A phenylalanine on one of the target's helices lay at the heart of this site, with side chains from both binder helices and their connecting loop gathered around it. The target was a BTB domain-containing protein from Panagrolaimus davidi, and its partner was a 91-residue minibinder. All structures and changes in binding described here were predicted, and none was measured.

Target sequence: MEIIESKTLNEAFKNLFETKKCSDITFVVHGKELQAHKIVLSSRSSVFEAMINSDLAPKDGKHLIEDPKITFQDFENFLKFLYTDKCEMTAENIENLLHLSNFYAVRFLADKCIEEIEKWLNAENILKYAEIGLLYEETCSLLDLCLSKLPKYIFNQQLNYKHIFNQPLGYFSEKQWELFSPELTLKIAEKCPRSKNFTEDRLFKKVFEWAKNYYGHSQFYKTV

Starting binder: MDRRRRRIRRRIRRRRRRDDDDDDDDDELREILREWADDFLDFLVEAAYIMLKRKNLSIETVLKYFREDLEFVDETEEEFEEFLEELKKAR

Co-folded model of the target and the binder:
Amino acid sequence: MEIIESKTLNEAFKNLFETKKCSDITFVVHGKELQAHKIVLSSRSSVFEAMINSDLAPKDGKHLIEDPKITFQDFENFLKFLYTDKCEMTAENIENLLHLSNFYAVRFLADKCIEEIEKWLNAENILKYAEIGLLYEETCSLLDLCLSKLPKYIFNQQLNYKHIFNQPLGYFSEKQWELFSPELTLKIAEKCPRSKNFTEDRLFKKVFEWAKNYYGHSQFYKTV
Amino acid sequence: MDRRRRRIRRRIRRRRRRDDDDDDDDDELREILREWADDFLDFLVEAAYIMLKRKNLSIETVLKYFREDLEFVDETEEEFEEFLEELKKAR
Repeated sequence: MEIIESKTLNEAFKNLFETKKCSDITFVVHGKELQAHKIVLSSRSSVFEAMINSDLAPKDGKHLIEDPKITFQDFENFLKFLYTDKCEMTAENIENLLHLSNFYAVRFLADKCIEEIEKWLNAENILKYAEIGLLYEETCSLLDLCLSKLPKYIFNQQLNYKHIFNQPLGYFSEKQWELFSPELTLKIAEKCPRSKNFTEDRLFKKVFEWAKNYYGHSQFYKTV
Repeated sequence: MDRRRRRIRRRIRRRRRRDDDDDDDDDELREILREWADDFLDFLVEAAYIMLKRKNLSIETVLKYFREDLEFVDETEEEFEEFLEELKKAR
């Protein structure tokens, strides 16, 4: 006789996710089927609640996920979060998780994505996440996180030894500066925290120089 | 944004070809340069306004960059003076 182990609520819902026992909704993600439970989805997402209760629900009972950027594994990982508050978060999938969290209105997932992004922010990736943060400015705090960290990348604040070598010490190359949008640049001017090495005068000089390049180059380059 | 930049570039090219040999057409050149600068000046005014509200930006620093780096503004001096007055009011 097998002994049924006591399970936490989280362990029980993880088991429902894994076994699909008593599932009552099916998604089709690029031709692959994924079963789930309406009560779990609707309890975690007002978008799923509205979708499930809609008179426009698919006649064949299969909900198509057709976004070409969203893999089956991305969607499965997103659903796992809805059951367990945990999922795999990597530099490769985090943007898709943020998209799904905002599309399906799962703010708690967006918050967890931002916590994870904070652990790996660096000079190479912070502009990418800042622009994503602009996209979702009204619904999550990714932009605010990026703006809080940007000052240390805009000016070389760790340069005590570099005075000896007389080298350019900016963390952003000219090519990276060209990636800044006018909207992001204004957000930096507005919201980035100031410090001894990140002052209004230095920032205005940088913003002025950026604008001369951005608007000057666009006026003289041919369009293909 | 790209469409606006392309439009400005076409206007500058047309004006240059028509006005190469005529000093009396400085008003037309000034108009073209002003149109070229609209997006640039709009951006700089917004940035200066935002940063002057934080009250640690020197108004003189802002004016220095505008006068020294926008030499073509000398041909539209009245508009430049009005721009400077708007910046001073923002503080």

That phenylalanine was the target's F204. The binder's first helix ran across it and over a largely hydrophobic surface that included the target's L186, V207, W210, A211 and Y215, while the second helix covered F204 and F208. Each design was compared with the parent sequence, meaning the best binder up to that point. All replacements were in the binder, and residues numbered above 91 belong to the target.

The first design combined L44F and S58N, and its predicted affinity declined from that of the parent sequence. L44, in the first helix, had rested on the target's F208, and phenylalanine reached F204 as well. Loop position 58 only grazed D201 before and after. The contacts left the decline unexplained.

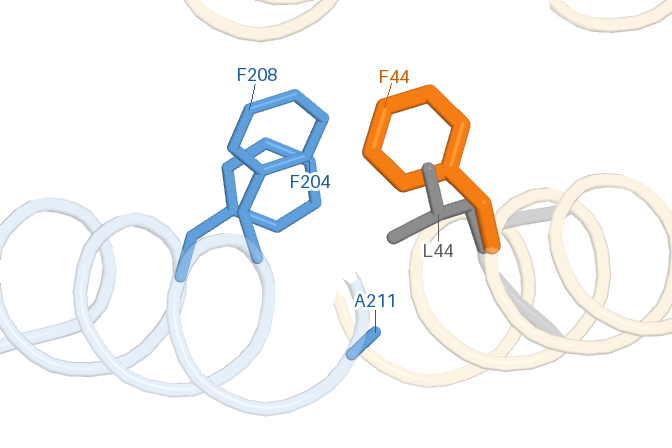
L44F beside the target's F204, F208 and A211, with the old side chain gray, the new one orange and target residues blue. Here and below, any dashes link polar atoms that lie close in one sampled model; the text goes by what most predictions agree on, which may be fewer bonds.

R54Q, L57F and F66W together likely made the binder neither tighter nor looser. R54 had formed a salt bridge with the target's E200 and a hydrogen bond to the E190 backbone, while sitting near the positively charged R194. Glutamine only lay against E200, so lost attraction may have been offset by relieved repulsion. F57 kept the loop on E200 and F204 but let go of D201, and W66 made no lasting contact.

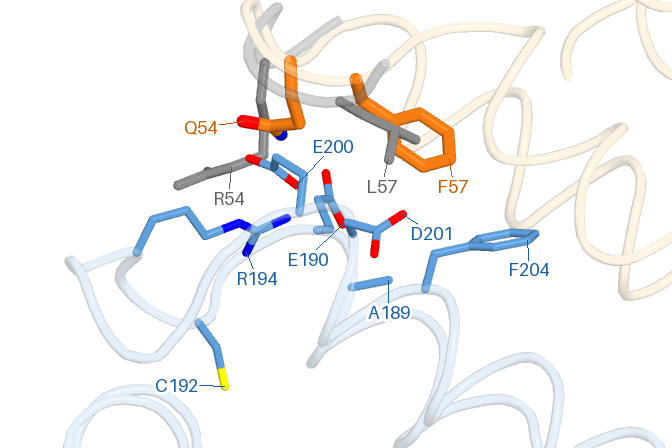
R54Q and L57F with the target's E190, R194, E200, D201 and F204.

According to the prediction, F40V, F43M and V62L made the binder far worse at holding the target. F40 had lain against A211, K212 and Y215, F43 had filled a pocket lined by P182, T185, L186, V207, W210, A211 and Y215, and V62 had touched F204. No reliable complex emerged. Losing both aromatic rings was a plausible cause, though the replacements could not be separated.

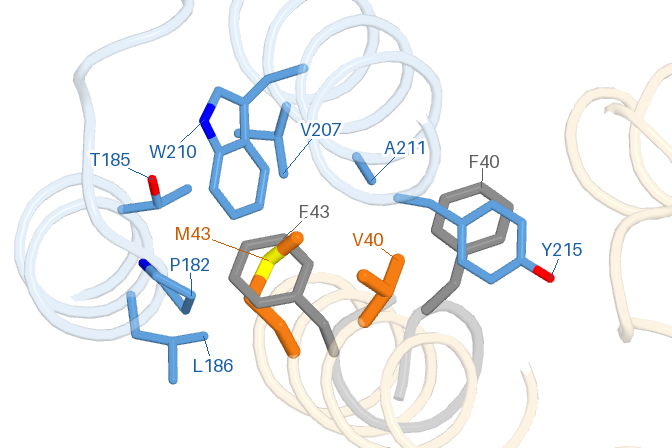
F43M and F40V among the target's L186, V207, W210, A211 and Y215.

With R16L, W36L and M51W, predicted affinity fell below that of the parent sequence. L16 picked up the target's F220, while position 36 traded F220 and a backbone hydrogen bond to Q219 for Y215. W51 kept methionine's neighbors, A189, E200, L203 and F204, adding V207 and a hydrogen bond to E200. The binder shifted, perhaps to accommodate the bulky indole.

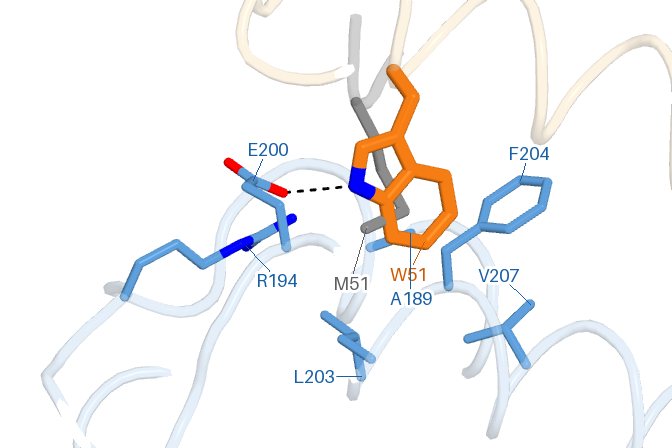
M51W with the target's A189, E200, L203, F204 and V207.

R5I and R9K likely left binding about as tight as before. Both positions lay in the binder's arginine-rich N-terminal stretch, and neither engaged the target consistently with its old or new side chain.

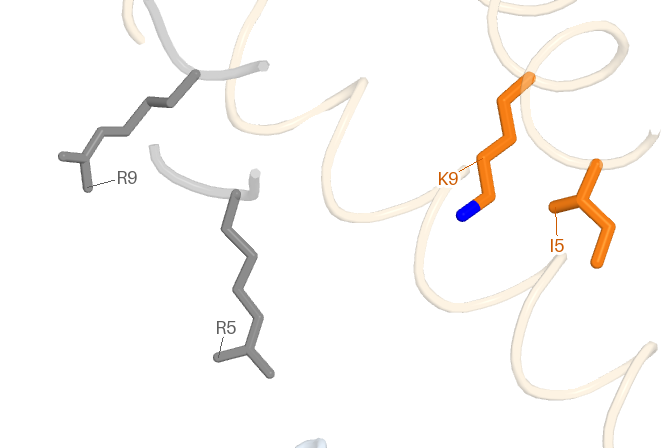
R9K and R5I, with the old binder laid onto the new pose and no target residue close enough to draw.

The design with R13V, T61A and V62S was predicted to hold the target less well. Position 13 stayed off the interface, and position 61 still only brushed D201. V62, in the second helix, had leaned on the target's F204, which the smaller, polar serine scarcely reached. The binder moved and its L57 lost D201, so thinner cover over F204 was one possible explanation.

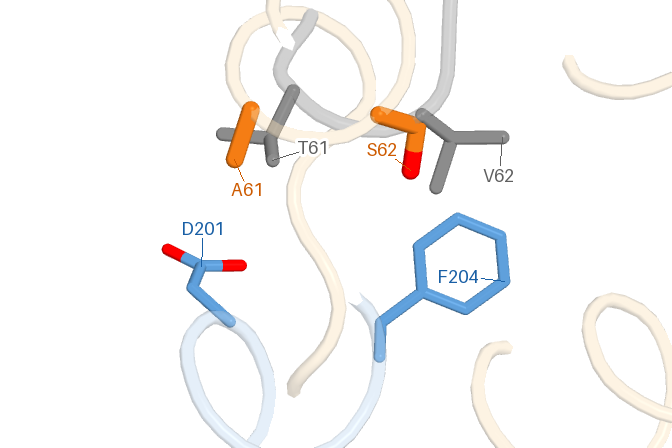
V62S and T61A beside the target's D201 and F204.

For W36L with F43I, the computed affinity was lower than that of the parent sequence. L36 touched the target's Q219 but lost the hydrogen bond and F220. Isoleucine at 43 retained only W210 and Y215 from the pocket, suggesting that a short, branched side chain could not span it as the ring had.

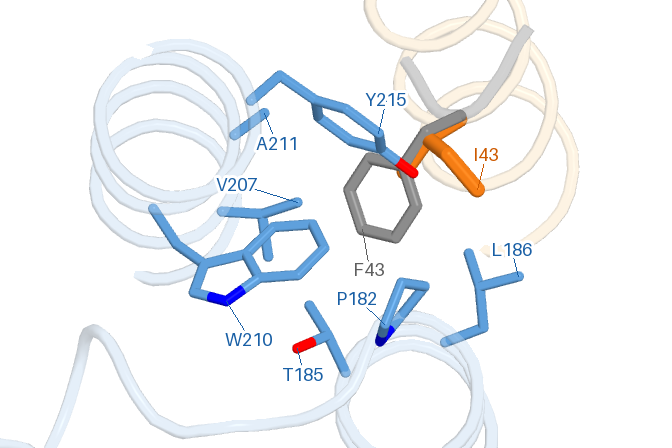
F43I with the target's P182, T185, L186, V207, W210, A211 and Y215.

W36D, A48S and F72Y likely made a tighter binder. Aspartate gave up tryptophan's contacts with Q219 and F220, serine touched F204 more lightly than alanine had, and position 72 remained clear of the target. The binder settled differently, but these contacts did not account for the gain. The design did show that W36 was dispensable in this combination, and it became the parent sequence.

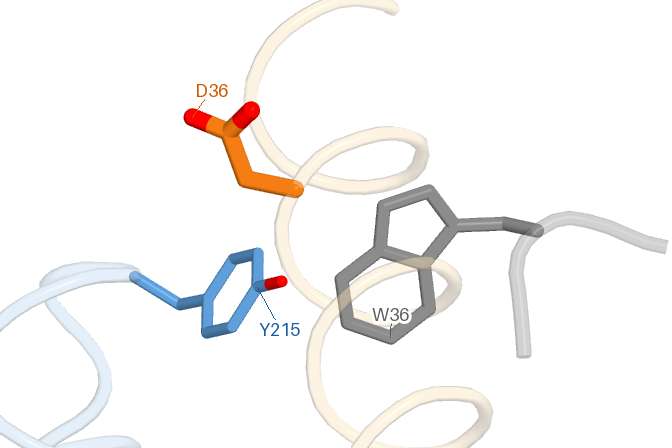
W36D near the target's Y215, with the old binder laid onto the new pose.

The prediction had F43Y, L70P and E71D weakening the binder's hold. Tyrosine kept most of the pocket and hydrogen-bonded to the target's T185. In the second helix, P70 lost leucine's contact with F208, D71 lost glutamate's with K222, and the binder shifted. Proline tends to disrupt helices, so the decline could not be pinned on the tyrosine.

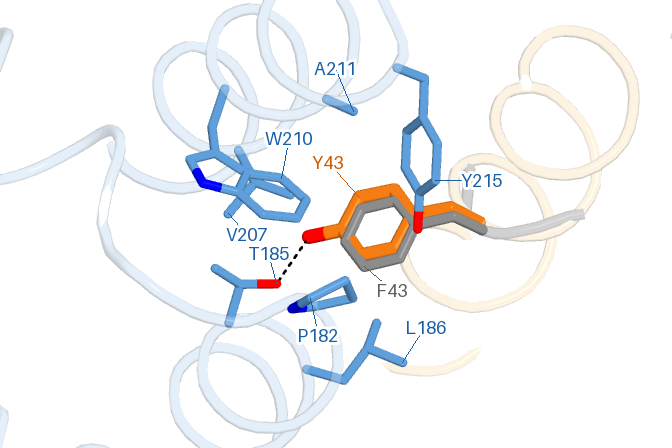
F43Y with the target's T185, L186, W210 and Y215.

Predicted affinity dropped steeply with F40L, S48Q and V62Q. In the parent sequence, F40 had covered the target's A211, K212, Y215 and H217, while V62 and, marginally, S48 had met F204. The complex could no longer be modelled with confidence. Removing the ring at 40 and putting longer polar side chains beside F204 could both have contributed.

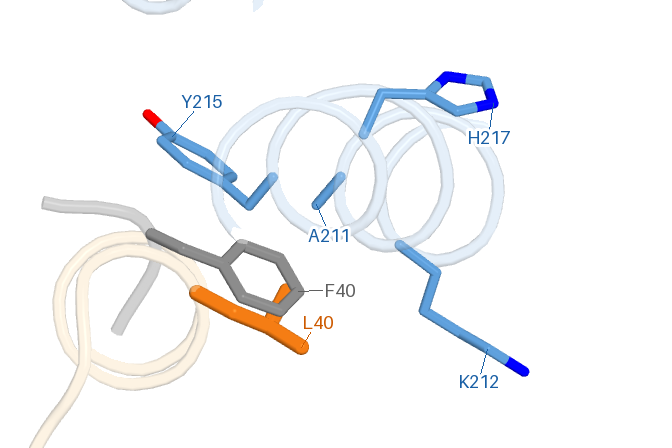
F40L beside the target's A211, K212, Y215 and H217.

L44P with R54G likely made a much looser binder, and no dependable arrangement on the target was found. L44 had contacted F208, and R54 had linked E190 and E200. An earlier design had tolerated glutamine at 54, so the lost salt bridge seemed an insufficient explanation. More probably, proline and glycine destabilized the first helix, which carried much of the interface.

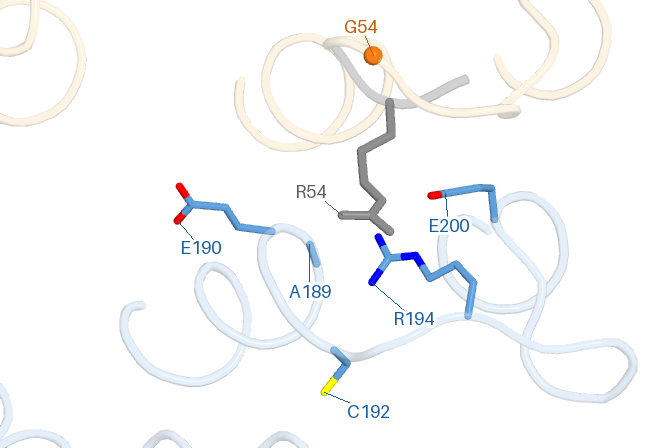
R54G with the target's E190, R194 and E200.

According to the prediction, D38N and D69F improved the binder's hold. Position 38 made no sustained contact either way, and F69 touched the target's F208 more lightly than aspartate had. As the binder shifted, its F66 and L70 left F208, while M1 reached Y214, and R5 and I8 reached F220. Shedding negative charge near a hydrophobic surface may have helped, but the contacts gave no clear answer. Both replacements passed into the parent sequence.

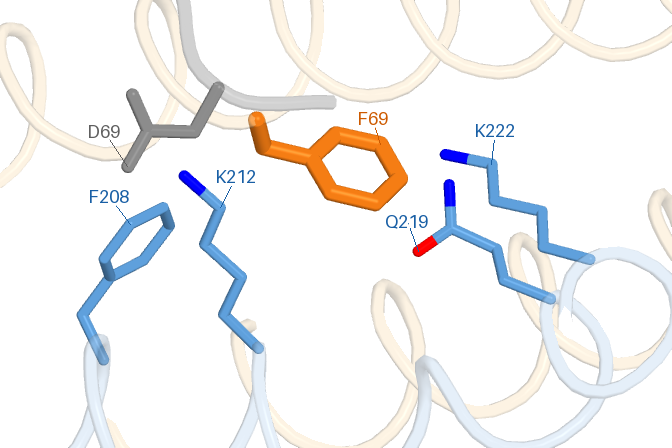
D69F with the target's F208, K212, Q219 and K222.

I12W, F43V and Y65F brought a large decline in predicted affinity. F65 kept tyrosine's contacts with F204, K205 and F208, but V43 no longer reached V207, A211 or Y215. Position 12 moved from the target's Y221 and V224 to F180, S181, P182 and Y214 as the N-terminal stretch relocated. An underfilled pocket would fit the earlier isoleucine result, though the rearrangement may also have mattered.

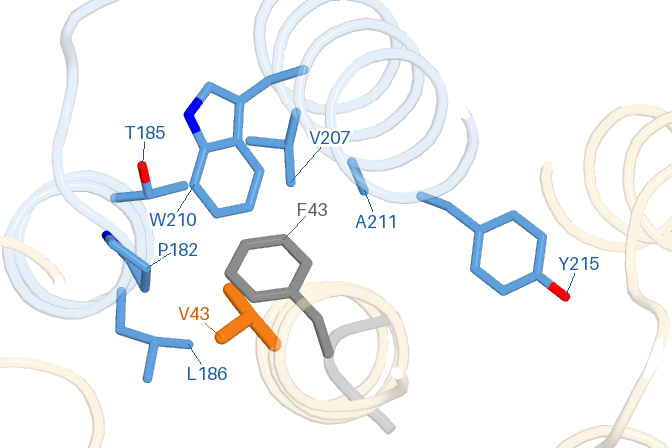
F43V with the target's P182, L186, V207, W210, A211 and Y215.

I12R, A47L and M51Q likely tightened binding. A47, in the first helix, had hardly reached the target's L186, F204 and V207, whereas leucine sat against them all. Q51 lost L203 but kept A189 and F204, and hydrogen-bonded to E200, including its backbone. R12 left the interface, and the binder's I32 and L33 met F220. Filling a hydrophobic gap while pairing an amide with its polar rim offered a reasonable explanation, and this design became the parent sequence.

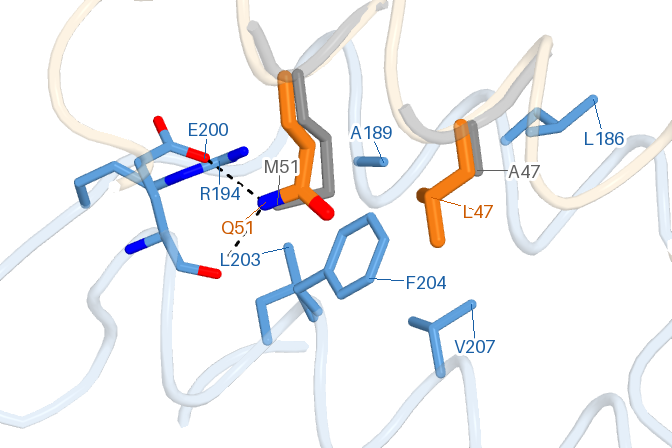
M51Q and A47L with the target's L186, A189, E200, F204 and V207.

With F40Y and Y72F, the binder was predicted to be worse at holding the target. Y40 kept A211, K212 and Y215 but lost F208, while F72 stayed on K212 and added G216. Elsewhere, the binder's D36 gained a hydrogen bond to H217, S58 lost its hydrogen bonding to D201, and I32 and L33 left F220. The hydroxyl at 40 may have displaced the ring, although neither replacement was tested alone.

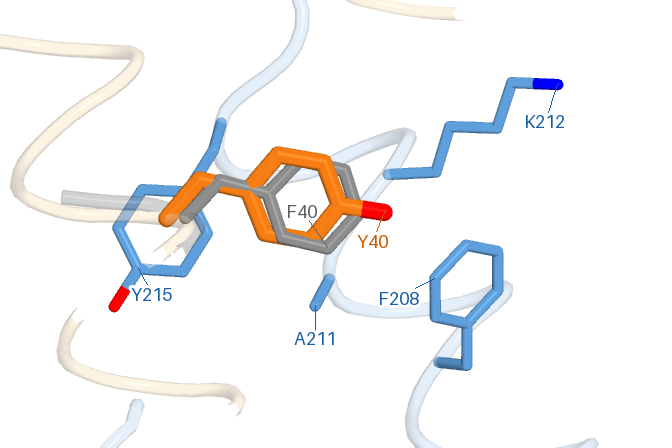
F40Y beside the target's F208, A211, K212 and Y215.

Predicted affinity declined from that of the parent sequence with L33F, L44T and I50M. F33 kept the target's H217 but lost F220, and T44 still touched F208. I50 had spanned L186, A189 and E190, whereas methionine met only E190, and the binder's L47 also lost L186. Uncovering that hydrophobic patch probably contributed.

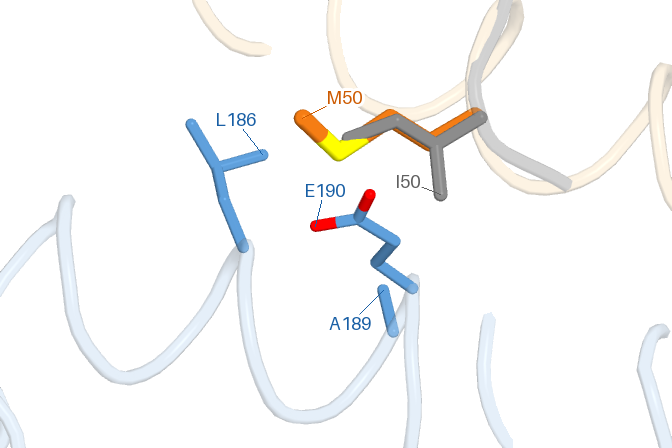
I50M with the target's L186, A189 and E190.

The best design overall was therefore the one that introduced I12R, A47L and M51Q, having inherited W36D, A48S, F72Y, D38N and D69F. It was predicted to bind far better than the starting binder, with a confidently modelled interface.

Final binder: MDRRRRRIRRRRRRRRRRDDDDDDDDDELREILREDANDFLDFLVELSYIQLKRKNLSIETVLKYFREFLEYVDETEEEFEEFLEELKKAR

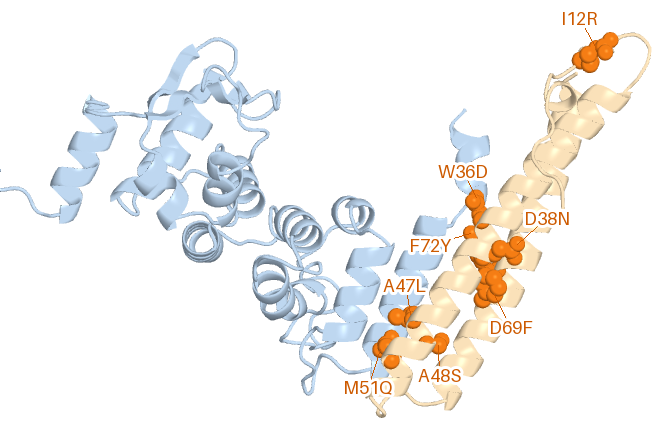
The whole final complex, with the target pale blue, the binder pale orange and side chains that differ from the start shown as orange spheres.

The predictions favored an intact first helix presenting phenylalanine at 43 to the pocket around the target's W210, and phenylalanine at 40 to F208, A211, K212 and Y215. Every design that changed either ring fared worse, though always with other replacements present. Aliphatic side chains suited the neighboring surface, with the binder's L44 on F208, L47 on L186, F204 and V207, and I50 on L186 and A189. The binder's L57 and Y65 added cover over F204. Along the acidic rim, the best design used hydrogen-bonding side chains, Q51 and the apparently replaceable R54 for the target's E200, and S58 and T61 for D201.

The predictions argued against smaller side chains at binder positions 40 and 43, polar ones at 62, and proline or glycine within the helices. Extra bulk and added contacts were no guarantee of a gain, as the designs with F44 and W51 showed. The combination best supported by both contacts and outcome was a snug hydrophobic fit beside the target's F204 with a polar partner for E200.